Recognizing a helix and loop on the LexA repressor

The LexA repressor from Alphaproteobacteria poses a problem of mixed chemistry. At this site, nonpolar helical side chains lie among acidic and basic ones, beside a largely polar loop, and a binder must cover the former without burying unpaired charges.

Target sequence: MLTPRQHEALVFLAAYTKRTGYSPSFGEIAEALELASKSNVHRLIKALEERGYIRRLPNRSRAIEILKKPQGQKEQS

Starting antibody Fv: VH: QVQLVQSGAEVKKPGASVKLSCKASGYTFTLSSINWVRQAPGQGLEWIGRIIQVIDDTSYAQKFQGRATLTADESTSTAYMELSSLRSEDTAVYFCARRDLLSPRIILDYWGQGTLVTVSS VL: DIQMTQSPSSLSASVGDRVTITCRASQSIGRRLNWYQQKPGKAPKLLIYAASSLESGVPSRFSGSGSGTDFTLTISSLQPEDFATYYCQQSYSLPYTFGQGTKVEIK

Predicted starting complex, target first:
Amino acid sequence: MLTPRQHEALVFLAAYTKRTGYSPSFGEIAEALELASKSNVHRLIKALEERGYIRRLPNRSRAIEILKKPQGQKEQS
Amino acid sequence: QVQLVQSGAEVKKPGASVKLSCKASGYTFTLSSINWVRQAPGQGLEWIGRIIQVIDDTSYAQKFQGRATLTADESTSTAYMELSSLRSEDTAVYFCARRDLLSPRIILDYWGQGTLVTVSS
Amino acid sequence: DIQMTQSPSSLSASVGDRVTITCRASQSIGRRLNWYQQKPGKAPKLLIYAASSLESGVPSRFSGSGSGTDFTLTISSLQPEDFATYYCQQSYSLPYTFGQGTKVEIK
Repeated sequence: MLTPRQHEALVFLAAYTKRTGYSPSFGEIAEALELASKSNVHRLIKALEERGYIRRLPNRSRAIEILKKPQGQKEQS
Repeated sequence: QVQLVQSGAEVKKPGASVKLSCKASGYTFTLSSINWVRQAPGQGLEWIGRIIQVIDDTSYAQKFQGRATLTADESTSTAYMELSSLRSEDTAVYFCARRDLLSPRIILDYWGQGTLVTVSS
Repeated sequence: DIQMTQSPSSLSASVGDRVTITCRASQSIGRRLNWYQQKPGKAPKLLIYAASSLESGVPSRFSGSGSGTDFTLTISSLQPEDFATYYCQQSYSLPYTFGQGTKVEIK
């Protein structure tokens, strides 16, 4: 189960990737989620990885693969 | 231009179901969520739920969990809301509204015209 | 669920008056607060997002302020077309919830 911020990040990743064919940069994620820094983005991305929702490809920016979709029930945003 | 056009008014008896539609145009349907909000006569606004097409995700207010079902059809750019086991207190205008998933704003920026559902015996 | 309480429930004012509507959340919502205007028979229209940011095409006489639990919508000089009901709405957590509304009547 994802926190509201984690869910928001996953949704943005999915929408951005659907539009463009590649992943947003951490700067673009920070801007879209109104986060103060890229370190906050790193924390969200790490949490999504640990929970199995995404995988980062090593040594590549813009290379985040979405592995599973969240369940919508009882989520907080 | 973004437009959401909803299906026409419905009159239902208690215990029936209703399925409402919301057809989107002027933008890429799957890059938004569609939210459903109702308003009983003379009352305020009540959020029912939302569907996020791009990840097949649905969320409902607890009050509607188990009675409301949100679906969407990408090929027709149409969202649907089905509400079952209707009661008189479900009499309301039902709105669909979109949120742009690529925007940092968590807002409902475009709304359909609303569909009146009347539940009476 | 986060309860949103608006005050007042209704008000009457003259053209040119300064109008203030308040909204209180039952817990902190940061700045995740939107304001909508609704005229009879119409869908709501977004005025203010993120507590204080003005939506495109909305007249500058509308402004919003606040954070945490207490928020204010201000109309600096009421115009005849501002006759409507105004709703605050939190976008912090699901379910999204609205205040009960404030009806503004022009004398």

All structures here are computed, so every effect on binding is a prediction rather than a measurement. Numbering is sequential along each chain. Binder residues are marked heavy or light, and unmarked residues are the target's. Each candidate derives from the best design so far, the parent, and only an improvement is carried forward.

The first candidate combines heavy T30V with light S93G and L94F. Judged against the starting design, its predicted hold is firmer. Heavy Val30 rests against Lys18, which threonine only grazed, plausibly suiting the lysine's hydrocarbon stem. Light Gly93 gives up a faint contact with Ser77, and light Phe94 leaves Glu75 to brush His7. This becomes the parent.

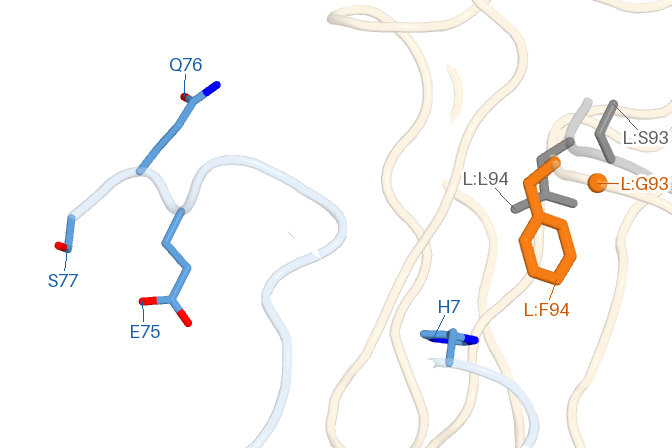
Light L94F and S93G are shown near His7, Glu75 and Ser77, with old side chains gray, new ones orange and target residues blue. These views use one predicted model apiece and draw its polar contacts as dashes; the discussion ignores those that don't recur across predictions.

The sequence containing heavy I55F and D57E, both in CDR-H2, is predicted to bind more tightly. Isoleucine lay against Lys69 and Pro70, whereas heavy Phe55 also reaches Leu10, Val11, Ala14 and Ile66, spanning helix and loop. Heavy Glu57 keeps the hydrogen bonds to His7 and the Gly72 backbone while packing against both residues. Greater reach may help at either position. Both edits are retained.

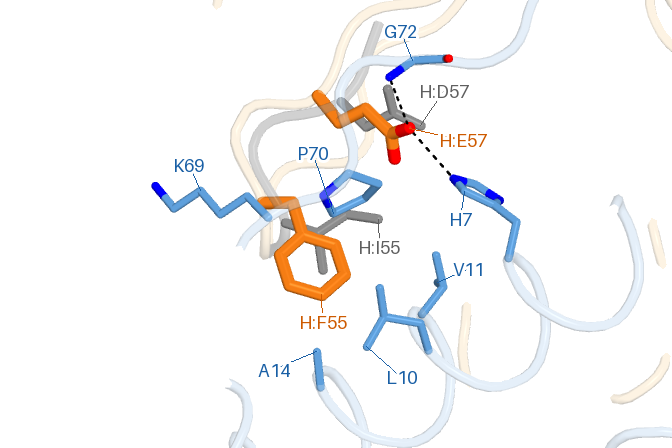
Heavy I55F and D57E appear with His7, Leu10, Val11 and Pro70.

With heavy D56P and I106R plus light G93S and P95Q, computed affinity appears higher than the parent's. Heavy Arg106 in CDR-H3 turns a marginal contact with Glu8 into a salt bridge, and heavy Arg99 joins it. Restored light Ser93 hydrogen-bonds to Glu75, light Gln95 preserves packing there, and heavy Pro56 skims Lys69. Better pairing with the target's acids is a likely explanation. All four edits enter the parent.

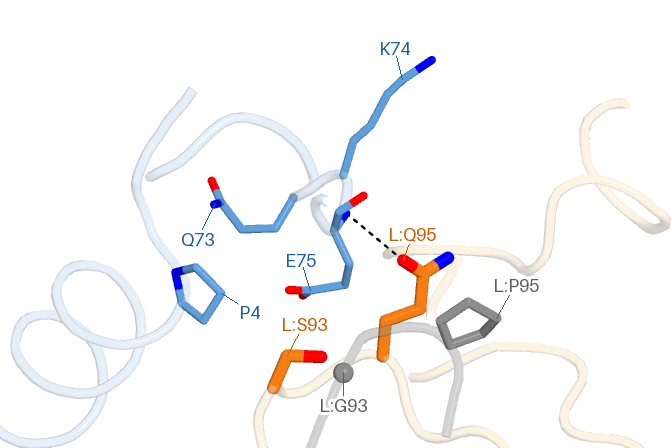
Light P95Q and G93S appear with Lys74 and Glu75.

When heavy F55P and E57S and light R31Y and F94Y are introduced, the modeled complex is far weaker. The binder adopts another pose. Heavy Pro55 meets Glu8 instead of the nonpolar patch, and heavy Ser57 loses His7. Light Tyr94 moves from His7 to Glu31 and Glu34, while light position 31 stays out of contact.

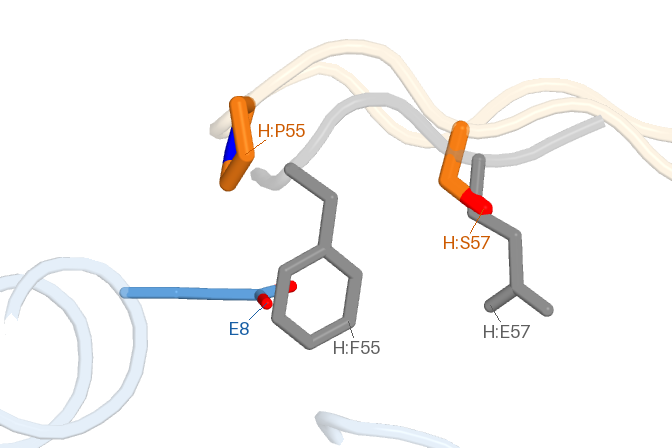
Heavy F55P and E57S appear near Glu8, with the old binder overlaid on the new pose.

With heavy R99M and light Y92P, the predicted hold is essentially unchanged. Methionine drops a salt bridge to Glu8, and proline loses contact with Pro4. Both contacts seem dispensable, the first perhaps because light Arg32 now pairs with Glu8.

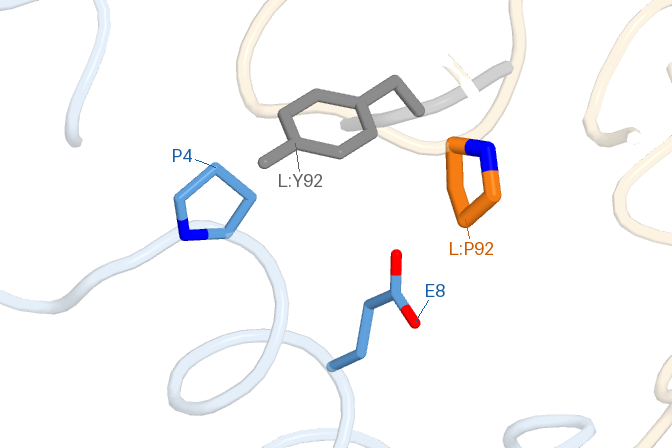
Light Y92P appears with Pro4 and Glu8.

Judged against the parent, the heavy V54P and F55L candidate has a looser predicted hold. Heavy Pro54 trades Lys18 for Ala15. Heavy Leu55 gains a backbone hydrogen bond to Lys69 but falls short of Leu10 and Val11, suggesting that coverage of the helix matters.

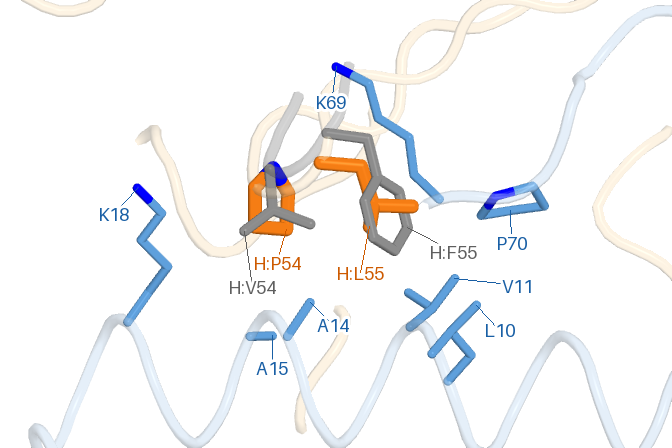
Heavy F55L and V54P appear with Leu10, Val11, Ala14 and Lys18.

The sequence containing heavy P104Y and R106N and light S93L is expected to bind more loosely. The pose shifts, and three acids lose partners: heavy Tyr104 leaves Glu34, heavy Asn106 cannot form the Glu8 salt bridge, and light Leu93 exchanges the Glu75 hydrogen bond for contact with Pro4.

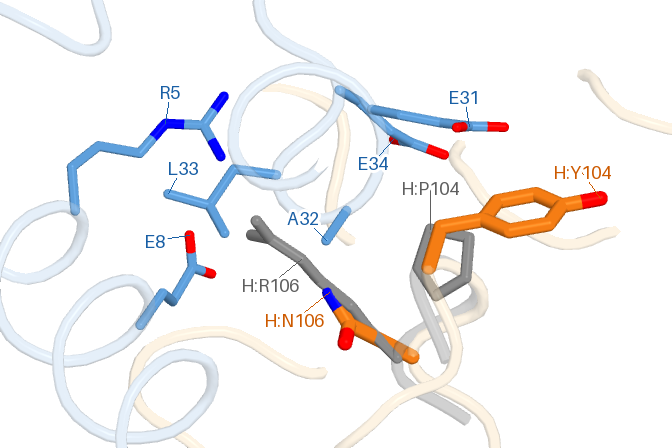
Heavy P104Y and R106N appear with Glu8, Ala32 and Glu34.

For light R32E and S93K, computed affinity seems about the same as the parent's. Light Glu32 loses the Glu34 salt bridge and a hydrogen bond to the Leu33 backbone, but removing a positive charge near Arg5 may compensate. Light Lys93 releases Glu75 and only grazes Gln76.

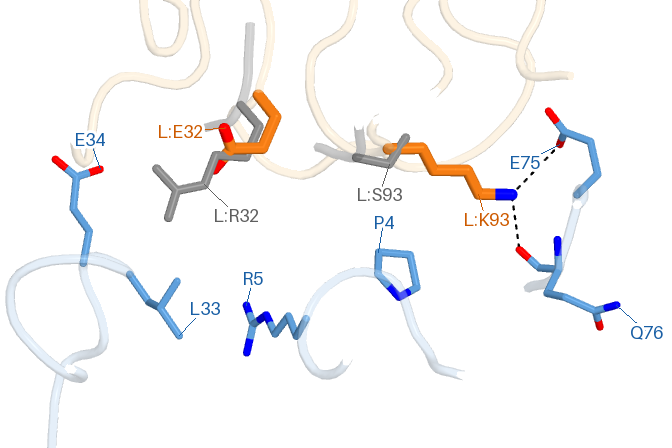
Light R32E and S93K appear with Arg5, Glu34 and Glu75.

When heavy V30T and P56D and light G30S are introduced, the modeled complex is about as tight. Packing on Lys18 fades, the faint Lys69 contact goes, and light position 30 remains uninvolved. These two heavy reversions apparently cost little, so their earlier counterparts probably contributed little.

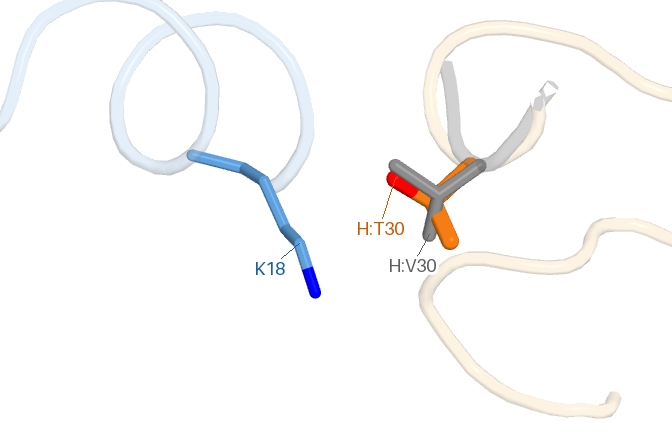
Heavy V30T appears beside Lys18.

With heavy V30T and P56D joined instead by light F94L and Q95P, the predicted hold loosens. Light Leu94 abandons His7, and light Pro95 loses Glu75. Because the heavy reversions are tolerated in the preceding candidate, the cost probably lies in one or both CDR-L3 edits.

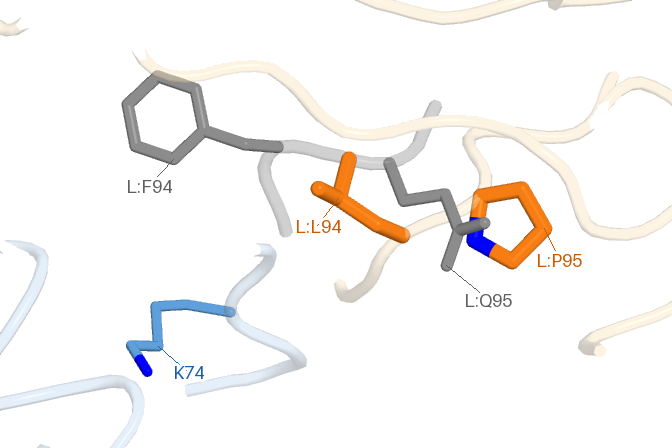
Light F94L and Q95P appear near Lys74, with the old binder overlaid on the new pose.

Against the parent, the heavy F55W, T58N and R106K candidate has a looser modeled hold. Tryptophan covers the same patch as phenylalanine, asparagine still skims Gly72 and Gln73, and lysine keeps the Glu8 salt bridge. The contacts do not clearly explain the decline.

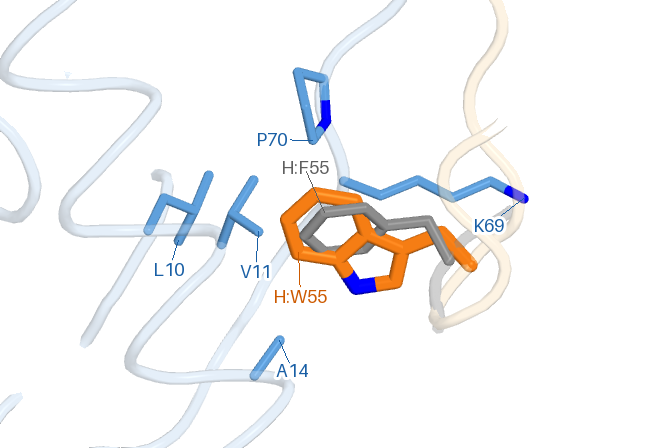
Heavy F55W appears with Leu10, Val11, Ala14, Lys69 and Pro70.

The sequence containing heavy L31R and R106V is predicted to bind far more loosely. Heavy Leu31 in CDR-H1 lay across Ala15, Lys18 and Arg19, whereas arginine loses that packing and brings a like charge toward Arg19. Heavy Val106 forfeits its Glu8 salt bridge. Repulsion and lost attraction probably compound each other.

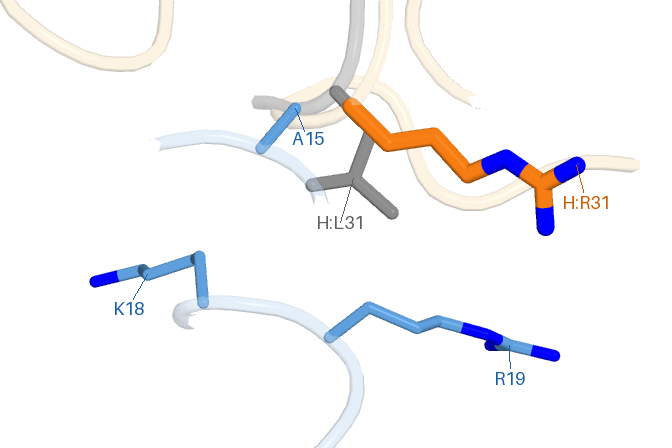
Heavy L31R appears with Ala15, Lys18 and Arg19.

For heavy L31V and L101K, computed affinity appears lower than the parent's. The shorter heavy Val31 retains only Ala15, while heavy Lys101 keeps Val11 but loses Ala15. Thinner packing and a charge beside nonpolar surface may both contribute.

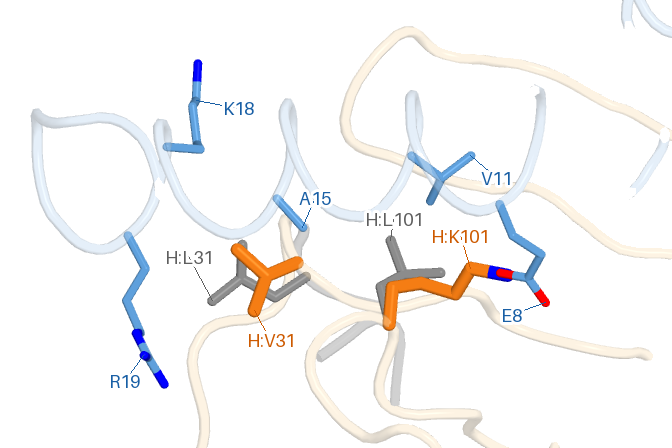
Heavy L31V and L101K appear with Val11, Ala15, Lys18 and Arg19.

When light R32K and F94R are introduced, the predicted tightness of the complex is scarcely different. Light Lys32 maintains the Glu34 salt bridge. Light Arg94 still lies against His7 and adds a hydrogen bond to the Leu2 backbone, suggesting that this position needs no aromatic ring.

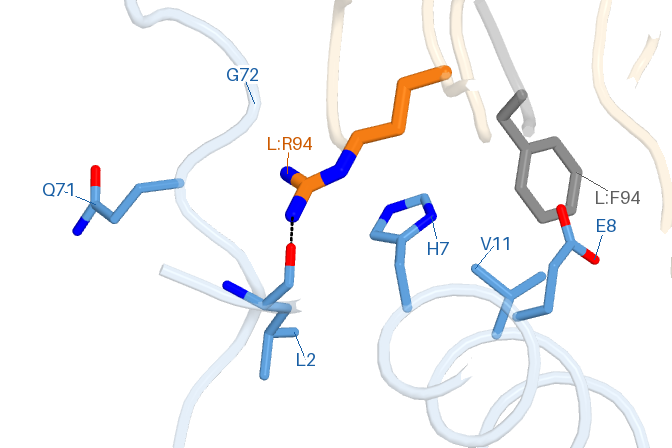
Light F94R appears with Leu2 and His7.

With heavy E57G and R99K and light Q27G and Y92S, the predicted hold loosens greatly. Heavy Gly57 loses His7, Pro70 and Gly72. Heavy Lys99 releases Glu8 and light Ser92 releases Pro4, but similar losses were tolerated earlier, and light position 27 makes no lasting contact. The missing glutamate is therefore the likeliest cause.

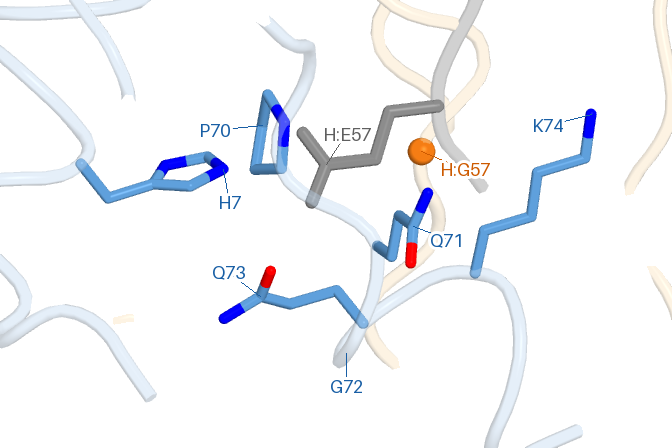
Heavy E57G appears with His7, Pro70 and Gly72.

The third candidate is the best overall, with a confidently modeled interface and far better predicted binding than the start. It carries heavy T30V, I55F, D56P, D57E and I106R, with light L94F and P95Q.

Final sequence: VH: QVQLVQSGAEVKKPGASVKLSCKASGYTFVLSSINWVRQAPGQGLEWIGRIIQVFPETSYAQKFQGRATLTADESTSTAYMELSSLRSEDTAVYFCARRDLLSPRRILDYWGQGTLVTVSS VL: DIQMTQSPSSLSASVGDRVTITCRASQSIGRRLNWYQQKPGKAPKLLIYAASSLESGVPSRFSGSGSGTDFTLTISSLQPEDFATYYCQQSYSFQYTFGQGTKVEIK

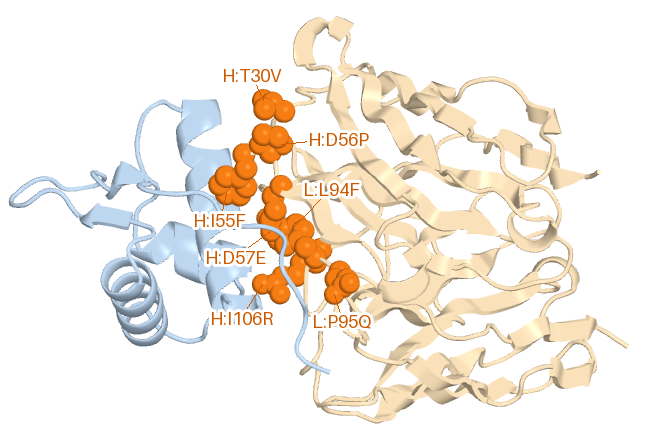
The final complex shows the target in pale blue, the binder in pale orange and side chains that differ from the start as orange spheres.

The predictions favor an interface led by the heavy chain, although grouped edits leave each assignment an inference. They favor phenylalanine at heavy 55 to span helix and loop, glutamate at heavy 57 to engage His7, and arginine at heavy 106 opposite Glu8. Leucines at heavy 31 and 101 cover the helix around Ala15, alongside the untested heavy Leu102. Light 94 and 95 appear to help when they reach His7 and Glu75, while heavy 99 and light 32 and 92 tolerate change. The predictions disfavor positive charge facing Arg19 or the nonpolar helix surface, shorter side chains at heavy 55 and 57, and neutral replacements at heavy 106.